# Designing a nanobody against a Vibrio DUF3316 protein

The target is a DUF3316 domain-containing protein from Vibrio, possibly shown here as a single domain. The binder is a nanobody, and both chains are numbered sequentially rather than by an antibody scheme.

Target sequence: MKKVTTTLLASAGLIFASTSWAALQTPPPNYTFTTKHYSKTTELYGSQQAAYDAGVVLLANLQAASPQELKAKFNVIAYDPTETNSIELKDGAEISTKVIIDEQGDTRYQGVVKVGYQYLKRDENS

Starting nanobody: QVQLQESGGGTVQPGGSLKLSCSAAPESLSSGNLVGWFRQAPGQEREFVAGIWWDTGRTYYADSVKGRFTISRDNAMNAVYLQMNSVKAEDTAVYYCAAFRLTGSSPSRRSIAYWGQGTQVTVSS

Predicted structure:
Amino acid sequence: MKKVTTTLLASAGLIFASTSWAALQTPPPNYTFTTKHYSKTTELYGSQQAAYDAGVVLLANLQAASPQELKAKFNVIAYDPTETNSIELKDGAEISTKVIIDEQGDTRYQGVVKVGYQYLKRDENS
Amino acid sequence: QVQLQESGGGTVQPGGSLKLSCSAAPESLSSGNLVGWFRQAPGQEREFVAGIWWDTGRTYYADSVKGRFTISRDNAMNAVYLQMNSVKAEDTAVYYCAAFRLTGSSPSRRSIAYWGQGTQVTVSS
């Protein structure tokens, strides 16, 4: 579900909802934004709904993770606090399920969570 | 803007029961939110406990609490509850209420989450 809709009217004092829809970020001097993707699968389940639900739980845990935890989970190499503290998930994560025929010939289901993340990387010439 | 406030924590014996409450104000929770509970024991990462999809009422549980804990909501009171039954020593933790947007409708680069301050649950004999 959503929806906090940011309304942009012609005026000073624009209020961005807790979801800052309209803001474009500019990196600080000597840094560039890096965007990457992360994919993780769940255990196997006997139903598609159970697999999807496991995906929801997996995503909830990712959203609760600190930048330091995300650094470890995503294997981000970060040399300074600006890089580490900038690690964040992007909105628009995807949860899907895939069908697997196991070794016994039975149908199993697995949740698949895909999410983008972003962090600052220090420029080489700085 | 949502502020979350937990209550109901305390000490309970193994096998006992406890009910946690979380209220949201001043704005009501809305569609697209998973609302629920995380917990953190000393020296461990926060972990998901239970959640409820605000618009549908669909519930989600960590495997470790399935069958023992029940999450519920009260839309009129803008509140979420966690009924903890058959508690175990490993349930000892600070319990945090949280509200997340899990399925994005926003082109925002950031995920937004609201957290309560936490309430201590201690299971001791």

The site on the target has a helical face running from Gln49 to Ala64, where Val56, Leu59 and Ala60 lie among polar residues such as Asp53 and Gln63. Beside it are strand residue Ile95 and a loop, Glu88 to Ala93, that carries acidic Asp91.

Every structure and binding effect here is computed, not measured. All swaps are in the nanobody, and each design is built on the running best and compared with it.

## 1. Ile112Lys

Ile112Lys, in CDR3, is expected to help and joins the running best. Neither side chain makes a steady contact with the target. The pose shifts, but the contacts leave the gain unexplained.

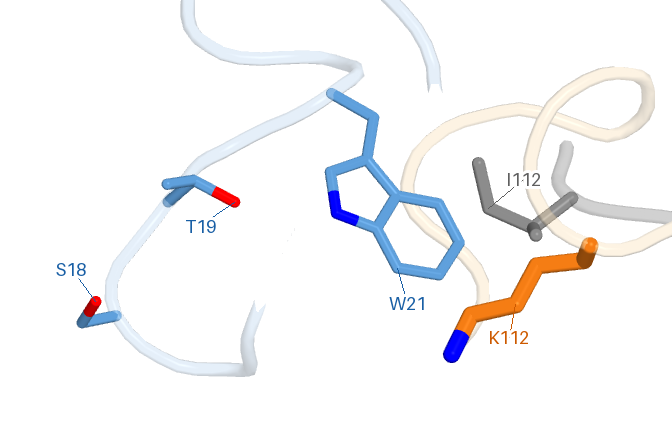
Ile112Lys near target Ser18, Thr19 and Trp21, with the old side chain gray, the new one orange and the target blue. These views use one predicted model apiece and draw its polar contacts as dashes; the discussion ignores those that don't recur across predictions.

## 2. Thr103Arg, Ser108Gly

With Thr103Arg and Ser108Gly in CDR3, the design ranks lower and is dropped. Arg103 finds no steady partner, and position 108 only grazes the target loop before and after. As the pose shifts, CDR3 gains contacts with target Asp91, but framework Glu45 loses its salt bridge to target Lys73 and Phe48 leaves target Ala60. The framework losses may outweigh the gains.

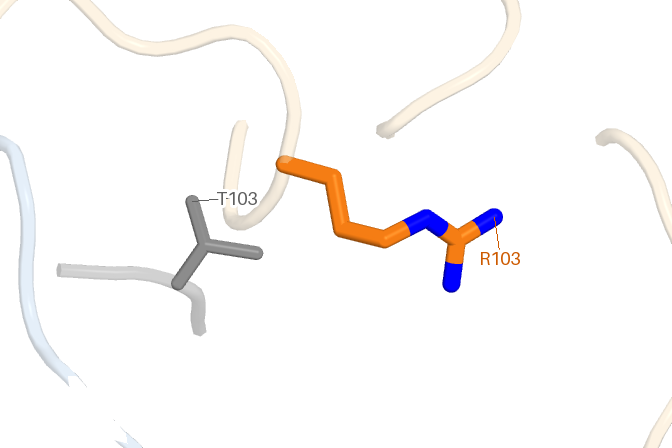
Thr103Arg, with the old binder laid onto the new pose and no target residue close enough to draw.

## 3. Asn33Leu, Thr103Arg

Asn33Leu in CDR1 and Thr103Arg together are predicted to stabilize the complex, and both are kept. Position 33 stays clear of the target. Where Thr103 had no steady contact, arginine now packs against target Gln63 and Leu89, hydrogen-bonds to Gln63 through its backbone, and pairs with Asp91. A long cation suits this acidic loop, though design 2 suggests its fit depends on the pose.

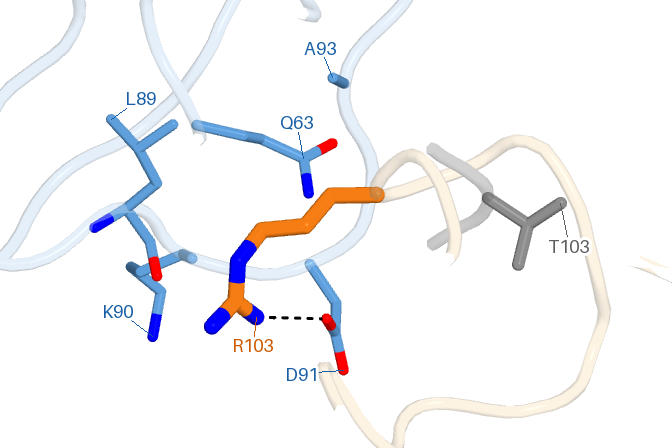
Thr103Arg beside target Gln63, Leu89 and Asp91.

## 4. Leu34Ile, Tyr60Arg, Arg103Tyr

Combining Leu34Ile, Tyr60Arg and Arg103Tyr is expected to hurt badly, so none is retained. Leu34 only brushed the target, but Tyr60 in CDR2 lay on target Asp53 and Val56, and Arg103 supplied the charge facing Asp91. The variant has no reliable pose, so the damage cannot be traced to one swap.

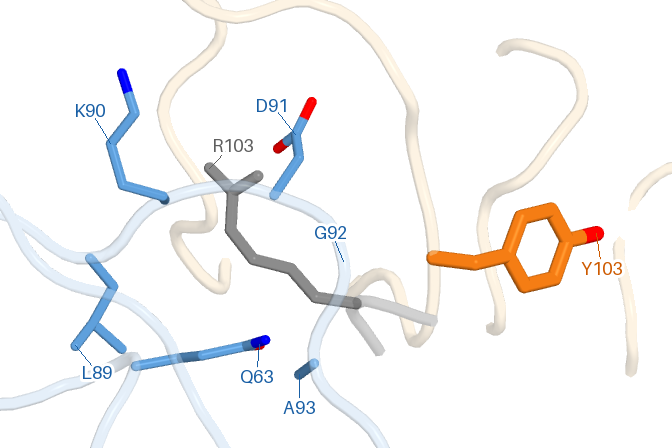
Arg103Tyr with target Gln63 and loop residues Leu89 to Ala93.

## 5. Arg58Ser, Tyr60Lys, Phe100Leu

The design carrying Arg58Ser, Tyr60Lys and Phe100Leu ranks far lower and is discarded. Again no trustworthy pose emerges. Arg58 had hydrogen-bonded to target Gln49 and paired with Asp53, which serine cannot do by charge. The swaps also remove the rings covering target Val56 and Ala60, plausibly undermining the whole grip on the helix.

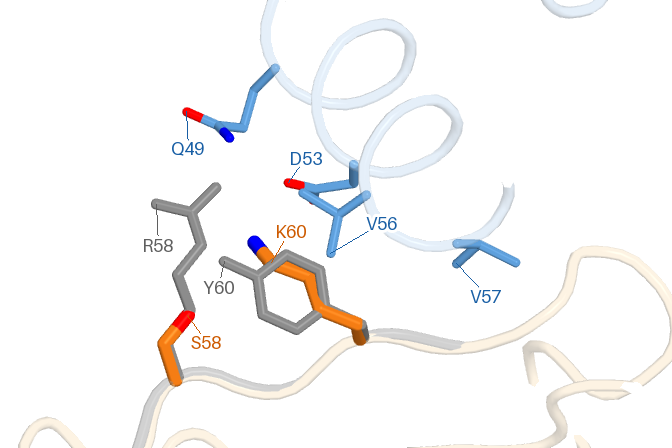
Tyr60Lys and Arg58Ser laid onto the earlier pose, near target Gln49, Asp53 and Val56.

## 6. Tyr60Phe, Phe100Arg

Tyr60Phe plus Phe100Arg gives what is expected to be a much weaker binder, and the running best stands. Phe60 preserves the packing on target Asp53 and Val56. Arg100, however, abandons target Ala60 for Gln63, while neighbouring Arg101 and Leu102 lose helix contacts in a shifted pose. A charge replacing the ring over Ala60 is the likelier culprit, although the missing tyrosine hydroxyl may matter too.

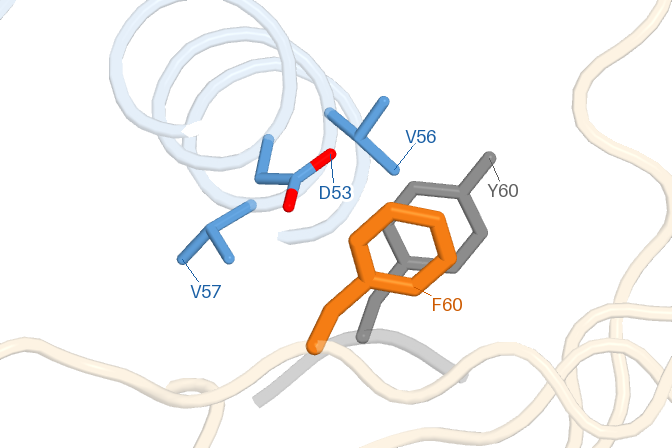
Tyr60Phe against target Asp53, Val56 and Val57.

## 7. Ser108Gly, Arg110Asn, Lys112Ile

Ser108Gly, Arg110Asn and Lys112Ile yield a design predicted to bind more tightly, which becomes the running best and undoes the first swap. None of these CDR3 positions holds the target steadily, before or after. The pose moves, perhaps because the loop's shape or charge changes, but no direct contact accounts for the result.

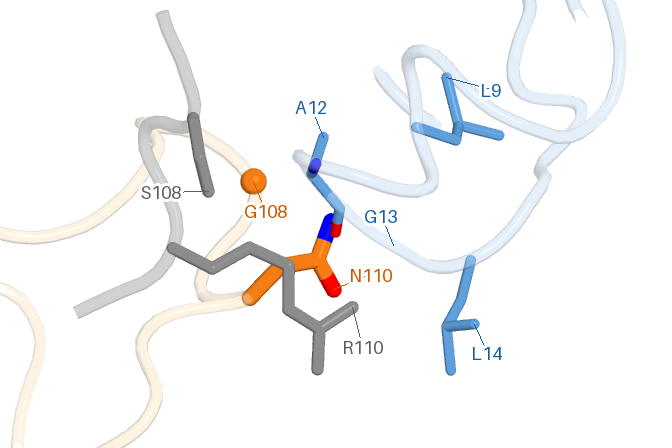
Arg110Asn and Ser108Gly, with the old binder laid onto the new pose, near target Leu9, Ala12 and Leu14.

## 8. Arg58Met, Tyr60Ser, Leu102Trp, Arg103Pro

Together, Arg58Met, Tyr60Ser, Leu102Trp and Arg103Pro are predicted to destabilize the complex severely and are set aside. Ser60 hydrogen-bonds to target Asp53 and Trp102 reaches target Ile95, but neutral Met58 forfeits the Asp53 salt bridge. Pro103, which has no backbone NH, loses arginine's backbone hydrogen bonds to target Gln63 and Gly92. The new contacts apparently cannot repay these losses.

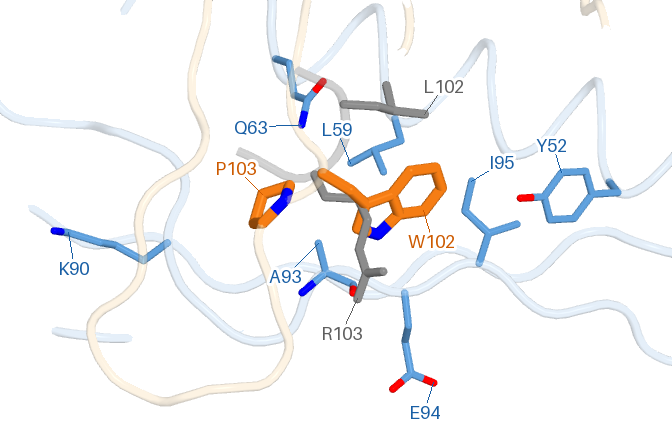
Arg103Pro and Leu102Trp among target Leu59, Gln63, Ala93 and Ile95.

## 9. Leu34Ser, Trp53Phe, Phe100Trp, Pro107Gly

With Leu34Ser, Trp53Phe, Phe100Trp and Pro107Gly, the design is expected to be a stronger binder, and all four carry forward. Phe53 in CDR2 settles on target Val56, where tryptophan had no steady contact, and Trp100 keeps a ring on target Ala60. Ser34 is off the interface, and position 107 still just skims target Asp91.

In the shifted pose, Leu102 trades target Ala60 for Ile95. Leu102 and Asn110 gain hydrogen bonds to target Gln63, while Arg103 loses one. Better hydrophobic cover may contribute, but no swap can claim the credit alone.

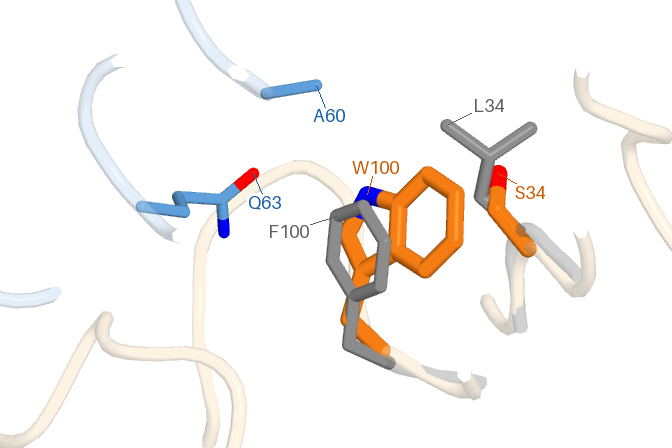
Phe100Trp and Leu34Ser, with the old binder laid onto the new pose, near target Ala60 and Gln63.

## 10. Ser106Arg, Asn110Ser

Ser106Arg with Asn110Ser ranks about level and is not adopted. Position 106 stays at the fringe of target Asp91. Asn110 had packed and hydrogen-bonded between target Gln63 and the Leu89 to Asp91 stretch, whereas serine keeps only a backbone bond to Gln63. That extensive network seems less essential than it looks.

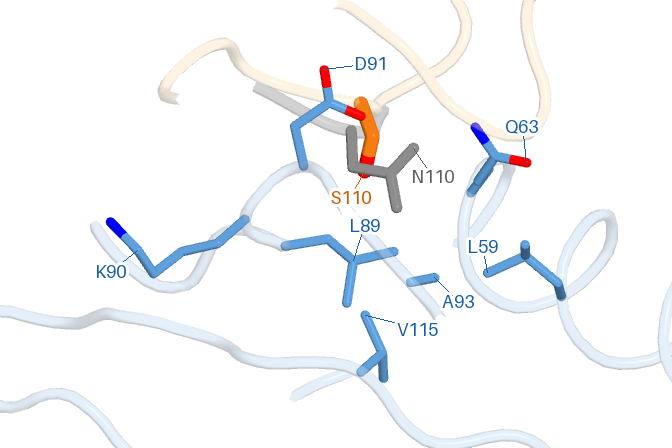
Asn110Ser beside target Gln63, Leu89, Lys90 and Asp91.

## 11. Phe53Val, Tyr60Val, Arg101Leu

Phe53Val, Tyr60Val and Arg101Leu are predicted to make the nanobody bind far more weakly, and are rejected. Val60 still touches the helix, but Val53 loses target Val56 and Leu101 loses the backbone bond to target Gln63. Trp100, Leu102 and Arg103 also shed contacts as the pose changes. Valines may be too small to stand in for these rings.

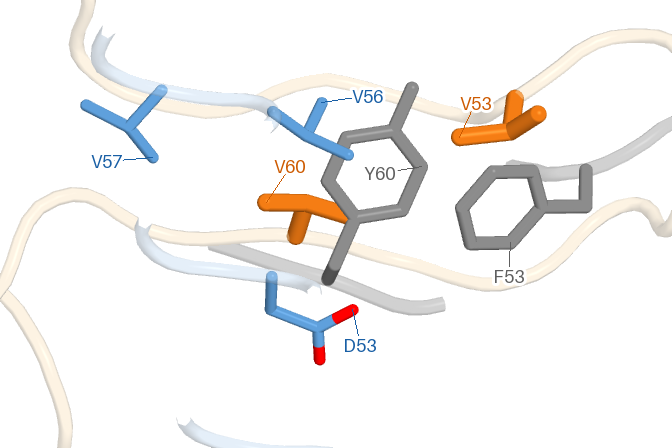
Tyr60Val and Phe53Val facing target Asp53, Val56 and Val57.

## 12. Thr59Ala, Tyr60Gln, Ser105Gly, Ser111Ala

The set Thr59Ala, Tyr60Gln, Ser105Gly and Ser111Ala is expected to hurt and goes no further. Positions 59 and 111 were marginal contacts. Gln60 still packs on target Asp53 and Val56, and Gly105 adds a backbone bond to target Gly92, but Leu102 and Asn110 lose their bonds to target Gln63. Design 10 tolerated similar losses, which casts suspicion on replacing Tyr60.

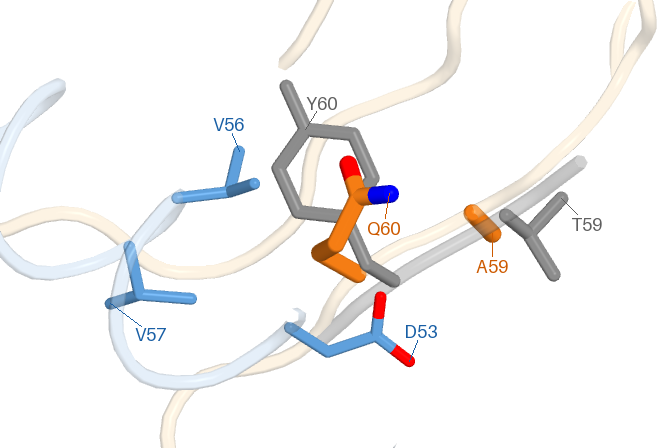
Tyr60Gln and Thr59Ala near target Asp53, Val56 and Val57.

## 13. Arg58Pro, Ser106Asp, Gly107Glu

After Arg58Pro, Ser106Asp and Gly107Glu, the design ranks much lower, leaving the running best unchanged. Pro58 gives up target Gln49 and the Asp53 salt bridge. The new acids no longer even graze target Asp91, as charge repulsion would suggest. The pose shifts, and Phe53 and Leu102 come off target Val56 and Ile95, respectively.

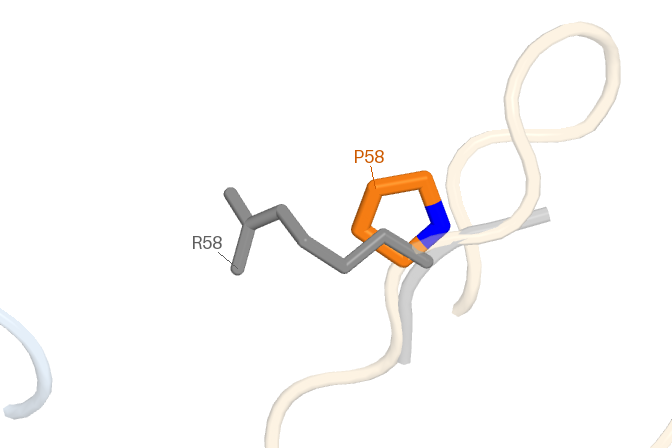
Arg58Pro, with the old binder laid onto the new pose and no target residue within drawing distance.

## 14. Gly108Ser, Ile112Pro

Gly108Ser and Ile112Pro leave predicted binding essentially unchanged and are not kept. Ser108 hydrogen-bonds to target Asp91 through both backbone and side chain. Pro112 loses isoleucine's packing on target Gln63 and Ala64 and its backbone bond to Gln63. Arg103 picks up Gln63 in the shifted pose, so gains and losses may cancel.

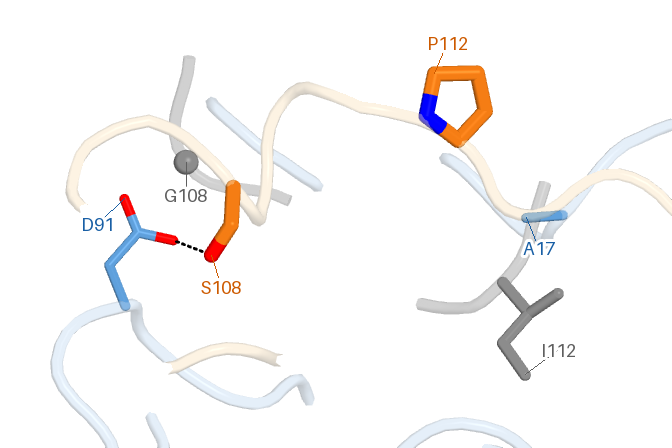
Gly108Ser and Ile112Pro, with the old binder laid onto the new pose, near target Ala17 and Asp91.

## 15. Phe53His, Ser105Pro, Asn110Asp, Ser111Ala

Phe53His, Ser105Pro, Asn110Asp and Ser111Ala are predicted to destabilize the complex greatly, so they are dropped. Positions 105 and 111 remain peripheral. The more polar His53 leaves target Val56, Asp110 loses all of asparagine's contacts, and Arg58 parts from target Asp53 as the pose moves. Since serine was tolerated at 110, aspartate's charge near target Asp91 may be part of the problem.

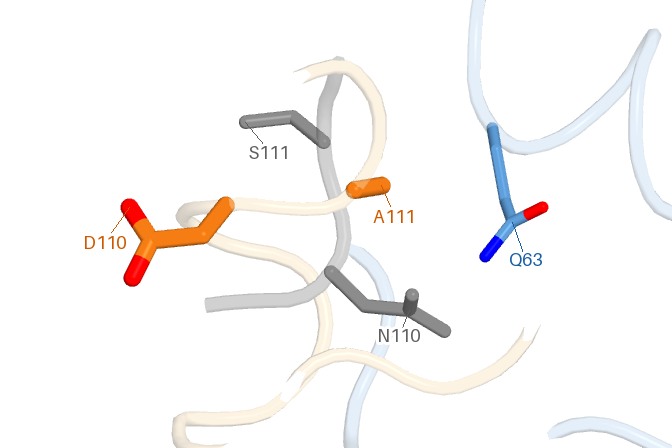
Asn110Asp and Ser111Ala, with the old binder laid onto the new pose, beside target Gln63.

## What this target wants

Design 9 is the best overall and is expected to be a much stronger binder than the start. It carries Asn33Leu, Leu34Ser, Trp53Phe, Phe100Trp, Thr103Arg, Pro107Gly, Ser108Gly and Arg110Asn.

Final nanobody: QVQLQESGGGTVQPGGSLKLSCSAAPESLSSGLSVGWFRQAPGQEREFVAGIFWDTGRTYYADSVKGRFTISRDNAMNAVYLQMNSVKAEDTAVYYCAAWRLRGSSGGRNSIAYWGQGTQVTVSS

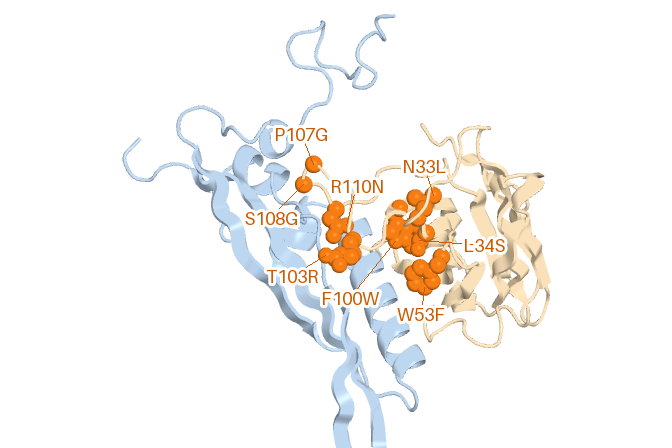
The final complex, with the target pale blue, the binder pale orange and side chains that differ from the start as orange spheres.

The predictions favor aromatic cover on the target helix: binder Phe53 and Tyr60 over Val56, and tryptophan or phenylalanine at 100 over Ala60, supported by framework Phe38, Phe48 and Trp115. They also favor binder Arg58 opposite target Asp53. Every design replacing Arg58 or Tyr60 ranks lower, though always with other swaps present.

In CDR3, the favored arrangement has hydrophobic Leu102 against target Val56, Leu59 and Ile95, backbone hydrogen bonds to target Gln63 and Gly92, and Arg103 along the loop. A neutral polar residue suits position 110, while 108 and 112 appear more forgiving. The predictions argue against shrinking the aromatic side chains or making them polar, putting proline at 58 or 103, and adding acids near target Asp91.